# Reading an antibody interface on a DUF995 protein

The surface this antibody Fv covers is a patch of strands and loops on a DUF995 domain-containing protein from Hyphomicrobiales, with both hydrophobic and charged side chains.

Target sequence: MTILTKDMLAIIMIGTTHVVDMGGKSAFVHYETADRAHMLLPDGTRFHGLWTLQDDGYKVEWQDGPTGSWKLDHAPGAIDYVDATGIVRGRISRIDFGDPESLAA

Starting design: VH: QVQLVQSGAEVKKPGASVKVSCKASGYTFTNYLIHWVRQAPGQGLEWMGYINIRFGITNYHQNFKDRVTMTRDTSISTAYMELSRLRSDDTAVYYCARQDTRSIKNQGLDPWGQGTTVTVSS VL: DIVMSQSPSSLSASVGDRVTITCKSSQSFSYFFDGRYELAWYQQKPGKSPKLLIYWFDPLDSGVPDRFSGSGSGTDFTLTISSLQPEDFATYYCQQYDDGVTFGQGTKLEIK

Modelled complex:
Amino acid sequence: MTILTKDMLAIIMIGTTHVVDMGGKSAFVHYETADRAHMLLPDGTRFHGLWTLQDDGYKVEWQDGPTGSWKLDHAPGAIDYVDATGIVRGRISRIDFGDPESLAA
Amino acid sequence: QVQLVQSGAEVKKPGASVKVSCKASGYTFTNYLIHWVRQAPGQGLEWMGYINIRFGITNYHQNFKDRVTMTRDTSISTAYMELSRLRSDDTAVYYCARQDTRSIKNQGLDPWGQGTTVTVSS
Amino acid sequence: DIVMSQSPSSLSASVGDRVTITCKSSQSFSYFFDGRYELAWYQQKPGKSPKLLIYWFDPLDSGVPDRFSGSGSGTDFTLTISSLQPEDFATYYCQQYDDGVTFGQGTKLEIK
């Protein structure tokens, strides 16, 4: 299992949408640019925010929402979102190019 | 069977240090956090901090940050909590408890160790 | 720190009663991926370690009876015992995990 570094994160995040499984429900996170992100939670709640790549993770500040620090952990067949405490909070089920869910609108 | 087995009771004088061990069995030790929680006689639960076993990341409650050190030895599946500069109000039962970092649905503290009584008296 | 305030501090009830214990956080929980509340409930009998009853409003531990349930939203959370049994004499703690870990002060439940 390997924490993804800055260059790997840039490749798989910028310009994509991650579909993230959260124990049977999905969240959608679109990394529109190198510093703008958008999220749709399973309950329909939406966030827009700024994110910044770090050496082995990223920090996100959601407008009117939480601030978080995240790492992505890669193993064969899985990429997991790991919070600042080292806990897996979601598993990527799909990565789409672009913004198919129109999260940036 | 998943178990956390803690070291035995300790009696200490003020100013001393105590190091409590917590040996894990029956599961993949590195996939979990170990929390340390204490309970003074007749009182509620007081969270002290945790260690992420895989990454060695610690998070200490502010009240203990300058006196507590949490470590682990993965070769023997054991976590440690050391509390220094002991005071009489550190008298408590000290628990270790496990938190799953891989199961998104089951991330409560389970199981708990049996507890280690630490008595600080002059 | 997020403060978790439990009420009542103690209560007595009869076998078969429906009992409700509440826990209020000083601020709303919010996570990056999840509108769920990082909340758990623990039972502790005298001289024993706490036991996890509920995580995310669901009984998670094997052997937790169906009479235990969790609910809540925002800052207000509830543990309900639908039909109290004699073995439910214990102290109950809520616990949050959002910005560090905080336990409520506990609710002592005595059976009449």
């Amino acid at each position: 299992m390997t924490i993804l570094t800055k260059d790997m994160l840039a490749i798989i995040m910028i310009g994509t949408t991650h579909v993230v499984d959260m124990g049977g429900k999905s969240a959608f996170v679109h990394y529109e640019t190198a510093d703008r992100a958008h999220m749709l939670l399973p309950d329909g709640t939406r966030f827009h925010g700024l994110w910044t790549l770090q050496d082995d993770g990223y920090k996100v500040e959601w407008q009117d929402g939480p601030t978080g620090s995240w790492k992505l952990d890669h193993a064969p067949g899985a990429i997991d979102y790991v919070d600042a405490t080292g806990i897996v909070r979601g598993r990527i089920s799909r990565i789409d190019f672009g913004d198919p869910e129109s999260l940036a609108a | 069977q998943v178990q956390l087995v803690q070291s035995g009771a300790e009696v200490k004088k003020p100013g001393a240090s105590v190091k409590v061990s917590c040996k894990a069995s029956g599961y993949t030790f590195t996939n979990y956090l170990i929390h340390w929680v204490r309970q003074a006689p007749g009182q509620g639960l007081e969270w002290m901090g945790y260690i992420n076993i895989r990454f060695g990341i610690t998070n200490y409650h502010q009240n203990f940050k300058d006196r507590v050190t949490m470590t682990r030895d993965t070769s023997i599946s054991t976590a440690y909590m050391e509390l220094s500069r002991l005071r009489s109000d550190d008298t408590a039962v000290y628990y270790c408890a496990r938190q799953d970092t891989r199961s998104i649905k089951n991330q409560g503290l389970d199981p708990w160790g049996q507890g280690t009584t630490v008595t600080v008296s002059s | 720190d997020i403060v978790m305030s439990q009420s009542p501090s103690s209560l007595s009830a009869s076998v078969g009663d429906r009992v409700t214990i509440t826990c209020k956080s000083s601020q709303s929980f919010s996570y990056f991926f999840d509108g769920r509340y990082e909340l758990a409930w623990y039972q502790q009998k005298p001289g024993k370690s706490p036991k996890l009853l509920i995580y995310w409003f669901d009984p998670l531990d094997s052997g937790v009876p169906d009479r235990f349930s969790g609910s809540g939203s925002g800052t207000d959370f509830t543990l309900t015992i639908s039909s109290l049994q004699p073995e439910d004499f214990a102290t109950y703690y809520c616990q949050q995990y959002d910005d560090g870990v905080t336990f409520g002060q506990g609710t002592k439940l005595e059976i009449k």

Structures and changes in binding alike come from computational prediction, not from laboratory measurement. Binder residues are marked HC (heavy chain) or LC (light chain), unmarked residues belong to the target, and numbering is sequential along each chain. Each candidate is compared with the parent sequence, meaning the best design so far.

## The loops around Ile87, Val88 and Met22

Q: Would HC Q107R/LC D34S bind the target any differently from the parent sequence?

A: Yes, it is predicted to bind more weakly. In the parent, HC Gln107 hydrogen-bonds to Arg89 and the Val88 backbone, while LC Asp34 rests against Met22. The candidate cannot be placed reliably. An arginine beside Arg89 may be repelled, but the two changes are not separated.

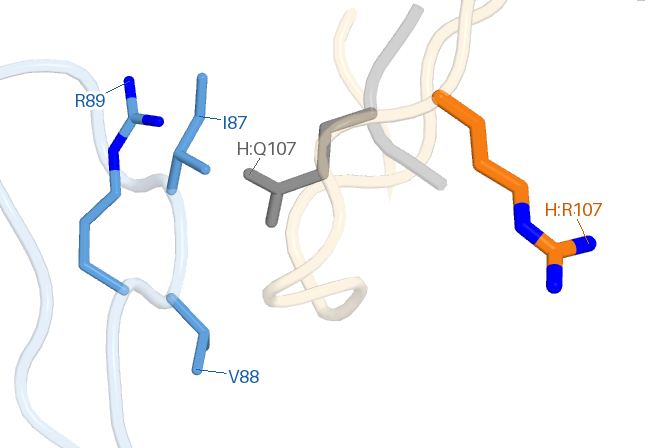
HC Q107R with Ile87, Val88 and Arg89, the old side chain gray, the new one orange and target residues blue. Throughout, dashed lines are the polar contacts of just the one model drawn; a bond that most other predictions lack is treated as absent in the text.

Q: In what direction, if any, would HC L33K/LC D34K move predicted binding?

A: Downward. The lysines replace residues that touch Ile87 and Met22, respectively, and no dependable pose results. Both neighbours are hydrophobic and plausibly offer little to a positive charge, though either change could be responsible.

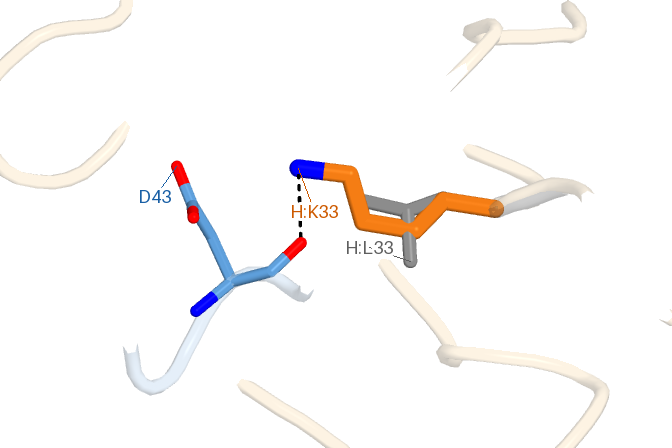
HC L33K with Asp43, the old binder overlaid on the new pose.

## CDR-H2 at the target's N-terminus

Q: Is HC R54K expected to be affinity-enhancing or affinity-reducing?

A: It is expected to be reducing, so the starting design remains the parent. HC Arg54 lies against Met1, hydrogen-bonds to its backbone and forms a salt bridge with Asp73. With lysine, the pose is uncertain. Since the charge is conserved, arginine's reach and multiple hydrogen-bond donors probably matter.

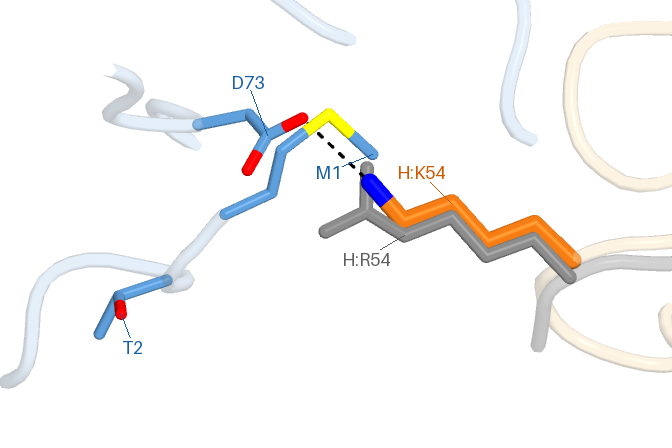
HC R54K with Met1, Thr2 and Asp73.

## CDR-L2 and the CDR3 loops

Q: Is LC F57A predicted to strengthen or weaken binding?

A: It is predicted to strengthen it, and the change is carried forward. Neither side chain at this CDR-L2 position touches the target consistently. Elsewhere, HC Ile104 and HC Gln107 lose contacts with Val88, and LC Phe33 leaves Val20. The contacts do not explain the gain.

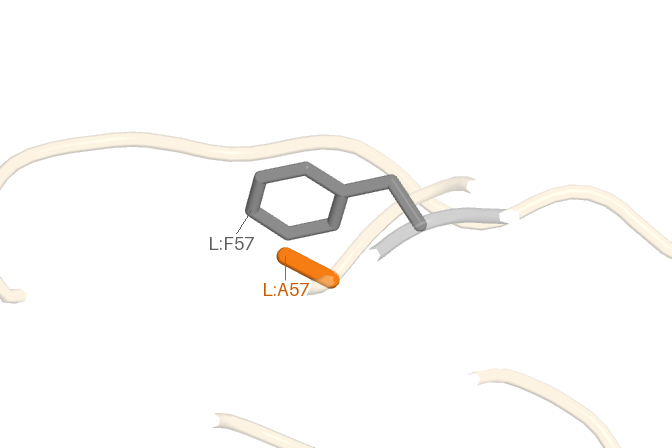
LC F57A, the old binder overlaid on the new pose, with no target residue close enough to draw.

Q: Before I order HC L109M/LC D98S, is it predicted to hurt binding?

A: No, it is predicted to help greatly, and this becomes the parent sequence. Neither position, in CDR-H3 and CDR-L3 respectively, holds a steady target contact before or after. However, LC Tyr31 now meets Arg89, and LC Phe32 reaches Phe47 and Gly65. The pair may act indirectly by reseating CDR-L1, and neither change can be credited alone.

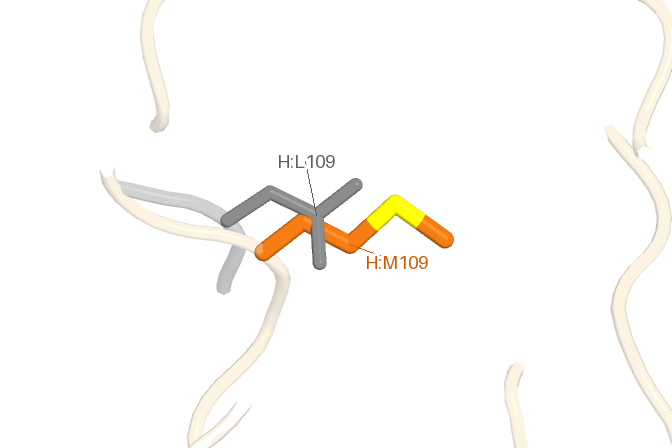
HC L109M, with no target residue close enough to draw.

## CDR-L1 from Met22 to Trp70

Q: Is LC D34E likely to make the binder stickier?

A: No, it is predicted to be far less sticky. In the current parent, LC Asp34 has a backbone hydrogen bond to Lys25, whereas glutamate only grazes Met22. The pose shifts: HC Tyr50 gains a hydrogen bond to Thr85, but HC Asn52 loses its own, and LC Phe32 trades Phe47 for Met22. The loop's shape may depend on aspartate's particular geometry.

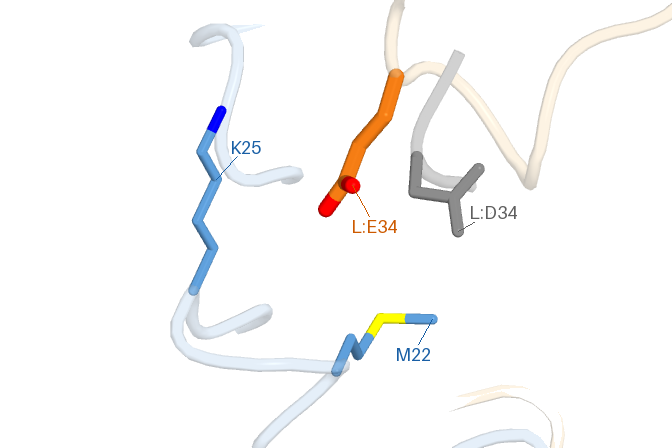
LC D34E with Met22 and Lys25.

Q: Would HC F55Y/LC D34W bind any differently from the parent sequence?

A: Yes, far more weakly in the prediction. The parent sets HC Phe55 against Ile3 and Gly86 and links the LC Asp34 backbone to Lys25. The candidate has no trustworthy pose. Tryptophan may distort CDR-L1, or the tyrosine hydroxyl may suit its nonpolar surroundings poorly.

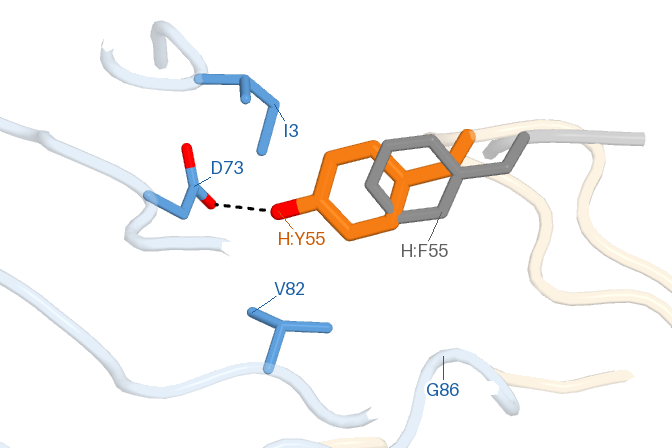
HC F55Y with Ile3, Asp73, Val82 and Gly86.

Q: Which way, if any, would LC F33Y/R36D move modelled binding?

A: Downward. LC Phe33 nestles among Met39, Leu41, Trp62, Pro66 and Trp70, while tyrosine sits by Met22, Leu41 and Pro42, away from the tryptophans. LC Arg36 lies along Lys25 and hydrogen-bonds to the Met22 and Gly23 backbone; aspartate keeps none of this. A hydroxyl in a greasy pocket and the loss of hydrogen-bond donors could both contribute.

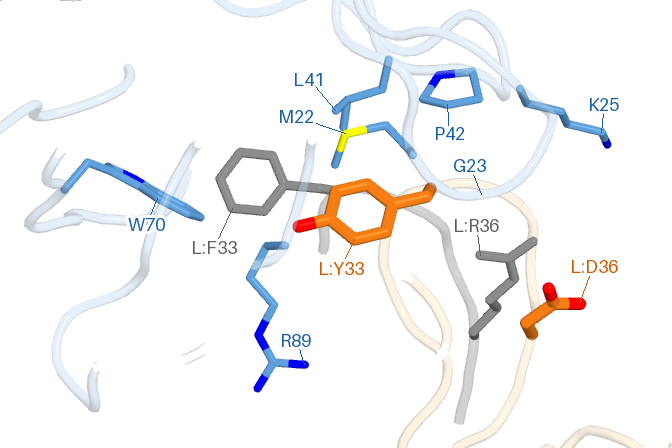
LC F33Y/R36D with target residues including Met22, Lys25, Leu41, Pro42 and Trp70.

Q: Is LC R36Y expected to enhance or reduce affinity?

A: It is expected to reduce it sharply. Tyrosine finds no lasting contact, and LC Phe32 slips off Leu41, Phe47 and Gly65. Arginine's hydrogen bonds to the Met22 and Gly23 backbone seem to position the whole loop, outweighing any repulsion from Lys25.

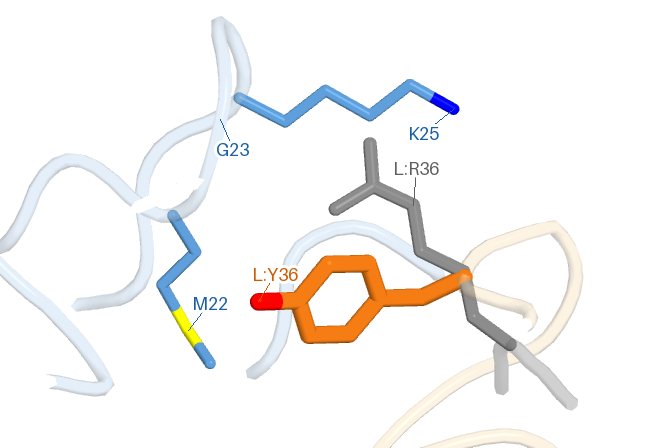
LC R36Y with Met22, Gly23 and Lys25.

Q: Is HC F55G/LC R36E predicted to strengthen or weaken binding?

A: It is predicted to weaken it greatly. Glycine removes the ring that covers Ile3 and Gly86. Glutamate might seem a match for Lys25, but it cannot donate arginine's hydrogen bonds. With two changes and an unreliable pose, the cause stays open.

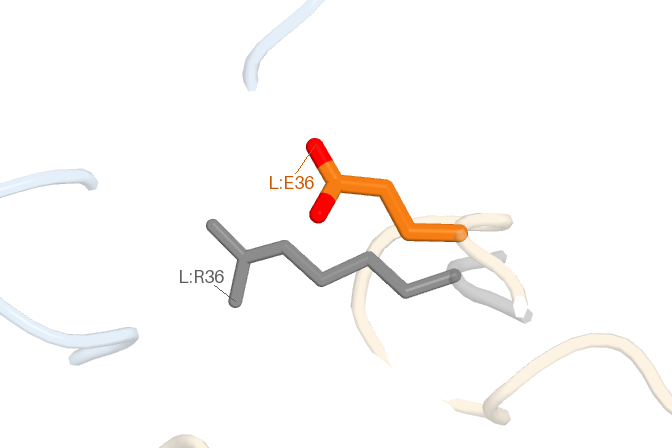
LC R36E, the old binder overlaid on the new pose, with no target residue in drawing range.

Q: Is LC F32R likely to make the binder stickier?

A: No, it is modelled as much less sticky. LC Phe32 fits against Leu41, Phe47, Gly65 and Pro66, while arginine merely brushes Asp43, Thr45 and Phe47. The binder shifts, rearranging heavy-chain contacts from Thr85 to Ile87. This nonpolar patch probably suits a ring better than a flexible, charged chain.

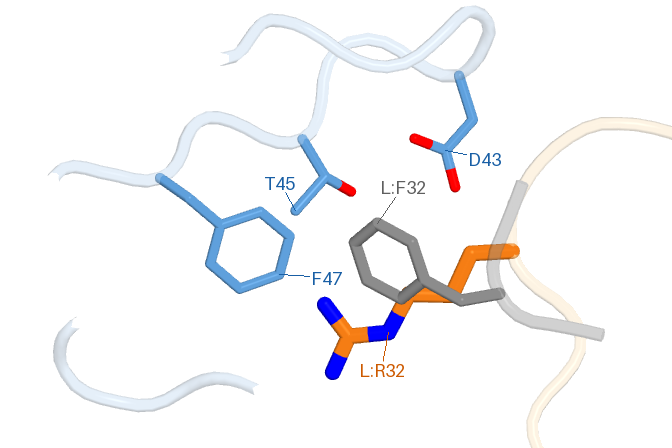
LC F32R with Asp43, Thr45 and Phe47, the old binder overlaid on the new pose.

## Around Asp80, Asp43 and Asp73

Q: Before HC R102Q goes on the order sheet, is it expected to hurt binding?

A: No, it is predicted to be essentially neutral, and the parent stays. In CDR-H3, HC Arg102 forms salt bridges with Asp73 and Asp80 and touches Met1 and Val88. Glutamine keeps only Val88. Relief from the like charge of nearby Arg91 may offset the lost bridges.

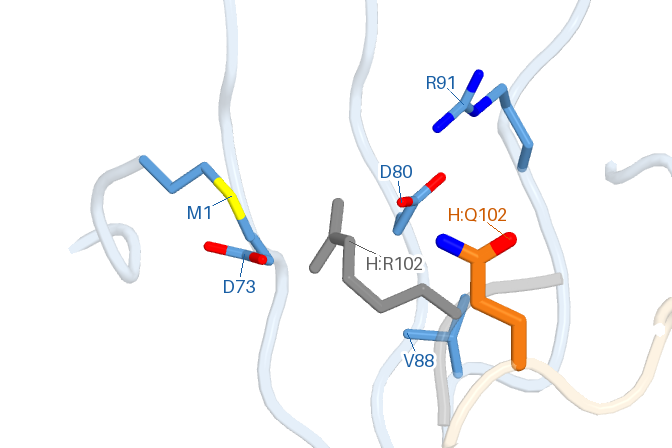
HC R102Q with Met1, Asp73, Asp80, Val88 and Arg91.

Q: Would LC S30R bind any differently from the parent sequence?

A: Yes, it is predicted to bind more strongly, and the change is kept. LC Ser30 has no stable partner, but the longer arginine forms a salt bridge with Asp43. This plausibly gives CDR-L1 an extra anchor while leaving its other contacts intact.

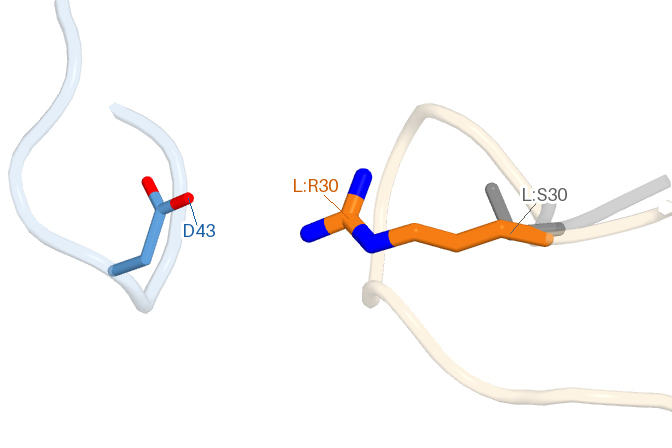
LC S30R with Asp43.

Q: In what direction, if any, would HC R54Y move computed binding?

A: Downward. Tyrosine still leans on Met1, and HC Phe55 picks up Val82, but the salt bridge to Asp73 is gone. Together with the lysine result, this suggests that the site favors both arginine's charge and its shape.

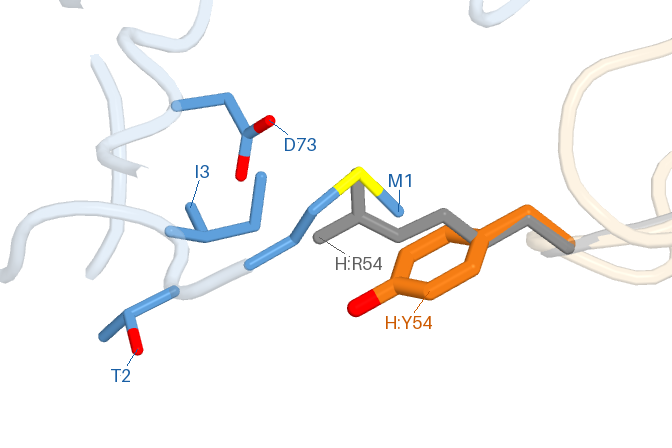
HC R54Y with Met1, Thr2, Ile3 and Asp73.

## CDR-L1 at Leu41 and Pro66

Q: Is LC F32G expected to be affinity-enhancing or affinity-reducing?

A: It is expected to be strongly reducing. Glycine gives up the ring's contacts with Leu41, Phe47, Gly65 and Pro66, and may loosen the loop. HC Arg102 also loses its salt bridges, but since HC R102Q tolerates that, the missing ring is the likelier cause.

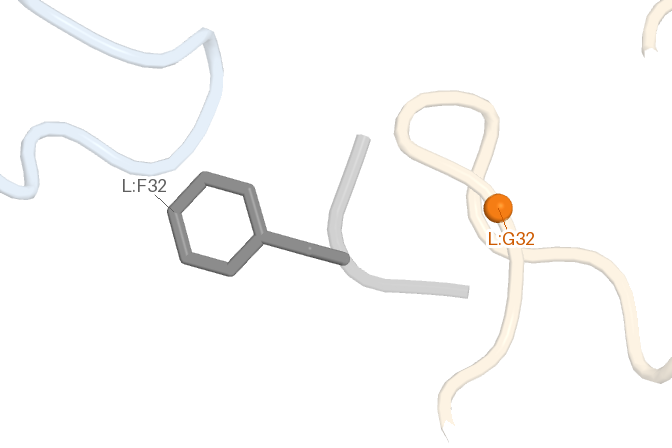
LC F32G, the old binder overlaid on the new pose, with no target residue near enough to show.

Q: Is LC Y31D/F32N predicted to strengthen or weaken binding?

A: It is predicted to weaken it severely. Aspartate loses the tyrosine's contact with Arg89, and asparagine only skims Leu41 and Pro66. LC Phe33 also parts from Trp62. Small polar side chains probably cannot cover what the rings cover, although each change's share is unknown.

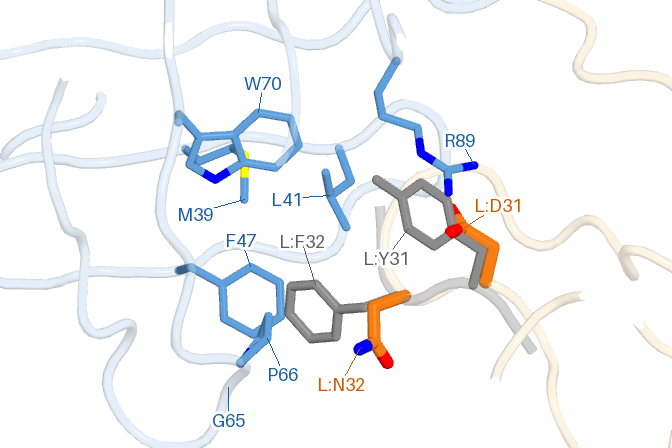
LC Y31D/F32N with target residues including Leu41, Phe47, Pro66 and Arg89.

Q: Is LC F33L likely to make the binder stickier?

A: No, it is predicted to be less sticky. Leucine keeps Met39 and Trp70 and adds Met22, but misses Leu41, Trp62 and Pro66. LC Phe32 also loses Leu41 and Gly65. Hydrophobicity alone seems insufficient, as phenylalanine fills this pocket more completely.

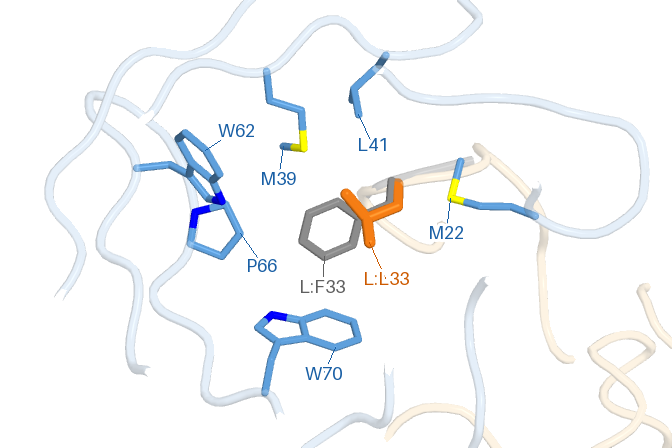
LC F33L with Met22, Met39, Leu41, Trp62, Pro66 and Trp70.

## The whole interface

The best design carries HC L109M and LC S30R/F57A/D98S. Its predicted binding is far better than that of the starting design, and its interface is modelled with confidence.

Final design: VH: QVQLVQSGAEVKKPGASVKVSCKASGYTFTNYLIHWVRQAPGQGLEWMGYINIRFGITNYHQNFKDRVTMTRDTSISTAYMELSRLRSDDTAVYYCARQDTRSIKNQGMDPWGQGTTVTVSS VL: DIVMSQSPSSLSASVGDRVTITCKSSQSFRYFFDGRYELAWYQQKPGKSPKLLIYWADPLDSGVPDRFSGSGSGTDFTLTISSLQPEDFATYYCQQYSDGVTFGQGTKLEIK

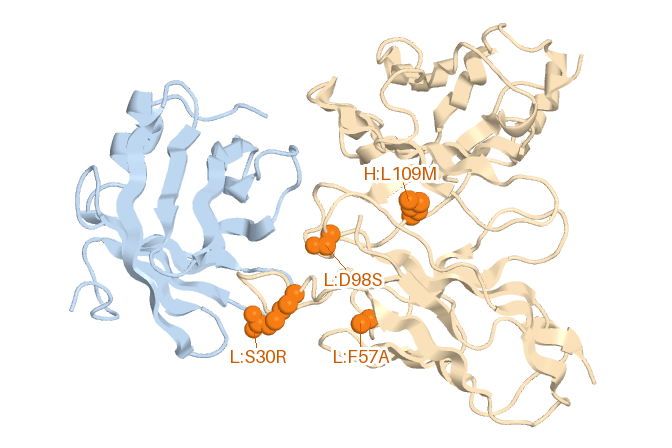
The final complex, with the target pale blue, the binder pale orange and side chains that differ from the start as orange spheres.

The predictions favor a binder that sets two phenylalanines into the target's hydrophobic surface: LC Phe32 by Leu41, Phe47 and Pro66, and LC Phe33 by Met39, Trp62 and Trp70. Around them, they favor a short aspartate at LC 34 and arginines at LC 36 for the Met22 and Gly23 backbone, LC 30 for Asp43, and HC 54 for Asp73. HC 102 accepts arginine or glutamine. Away from direct contact, LC Ala57 and the pair HC Met109 and LC Ser98 are preferred.

The predictions argue against shrinking the two rings or making them polar, and against replacing LC Arg36 merely because Lys25 is near. They also disfavor keeping a charge while altering its reach, as with lysine at HC 54 or glutamate at LC 34.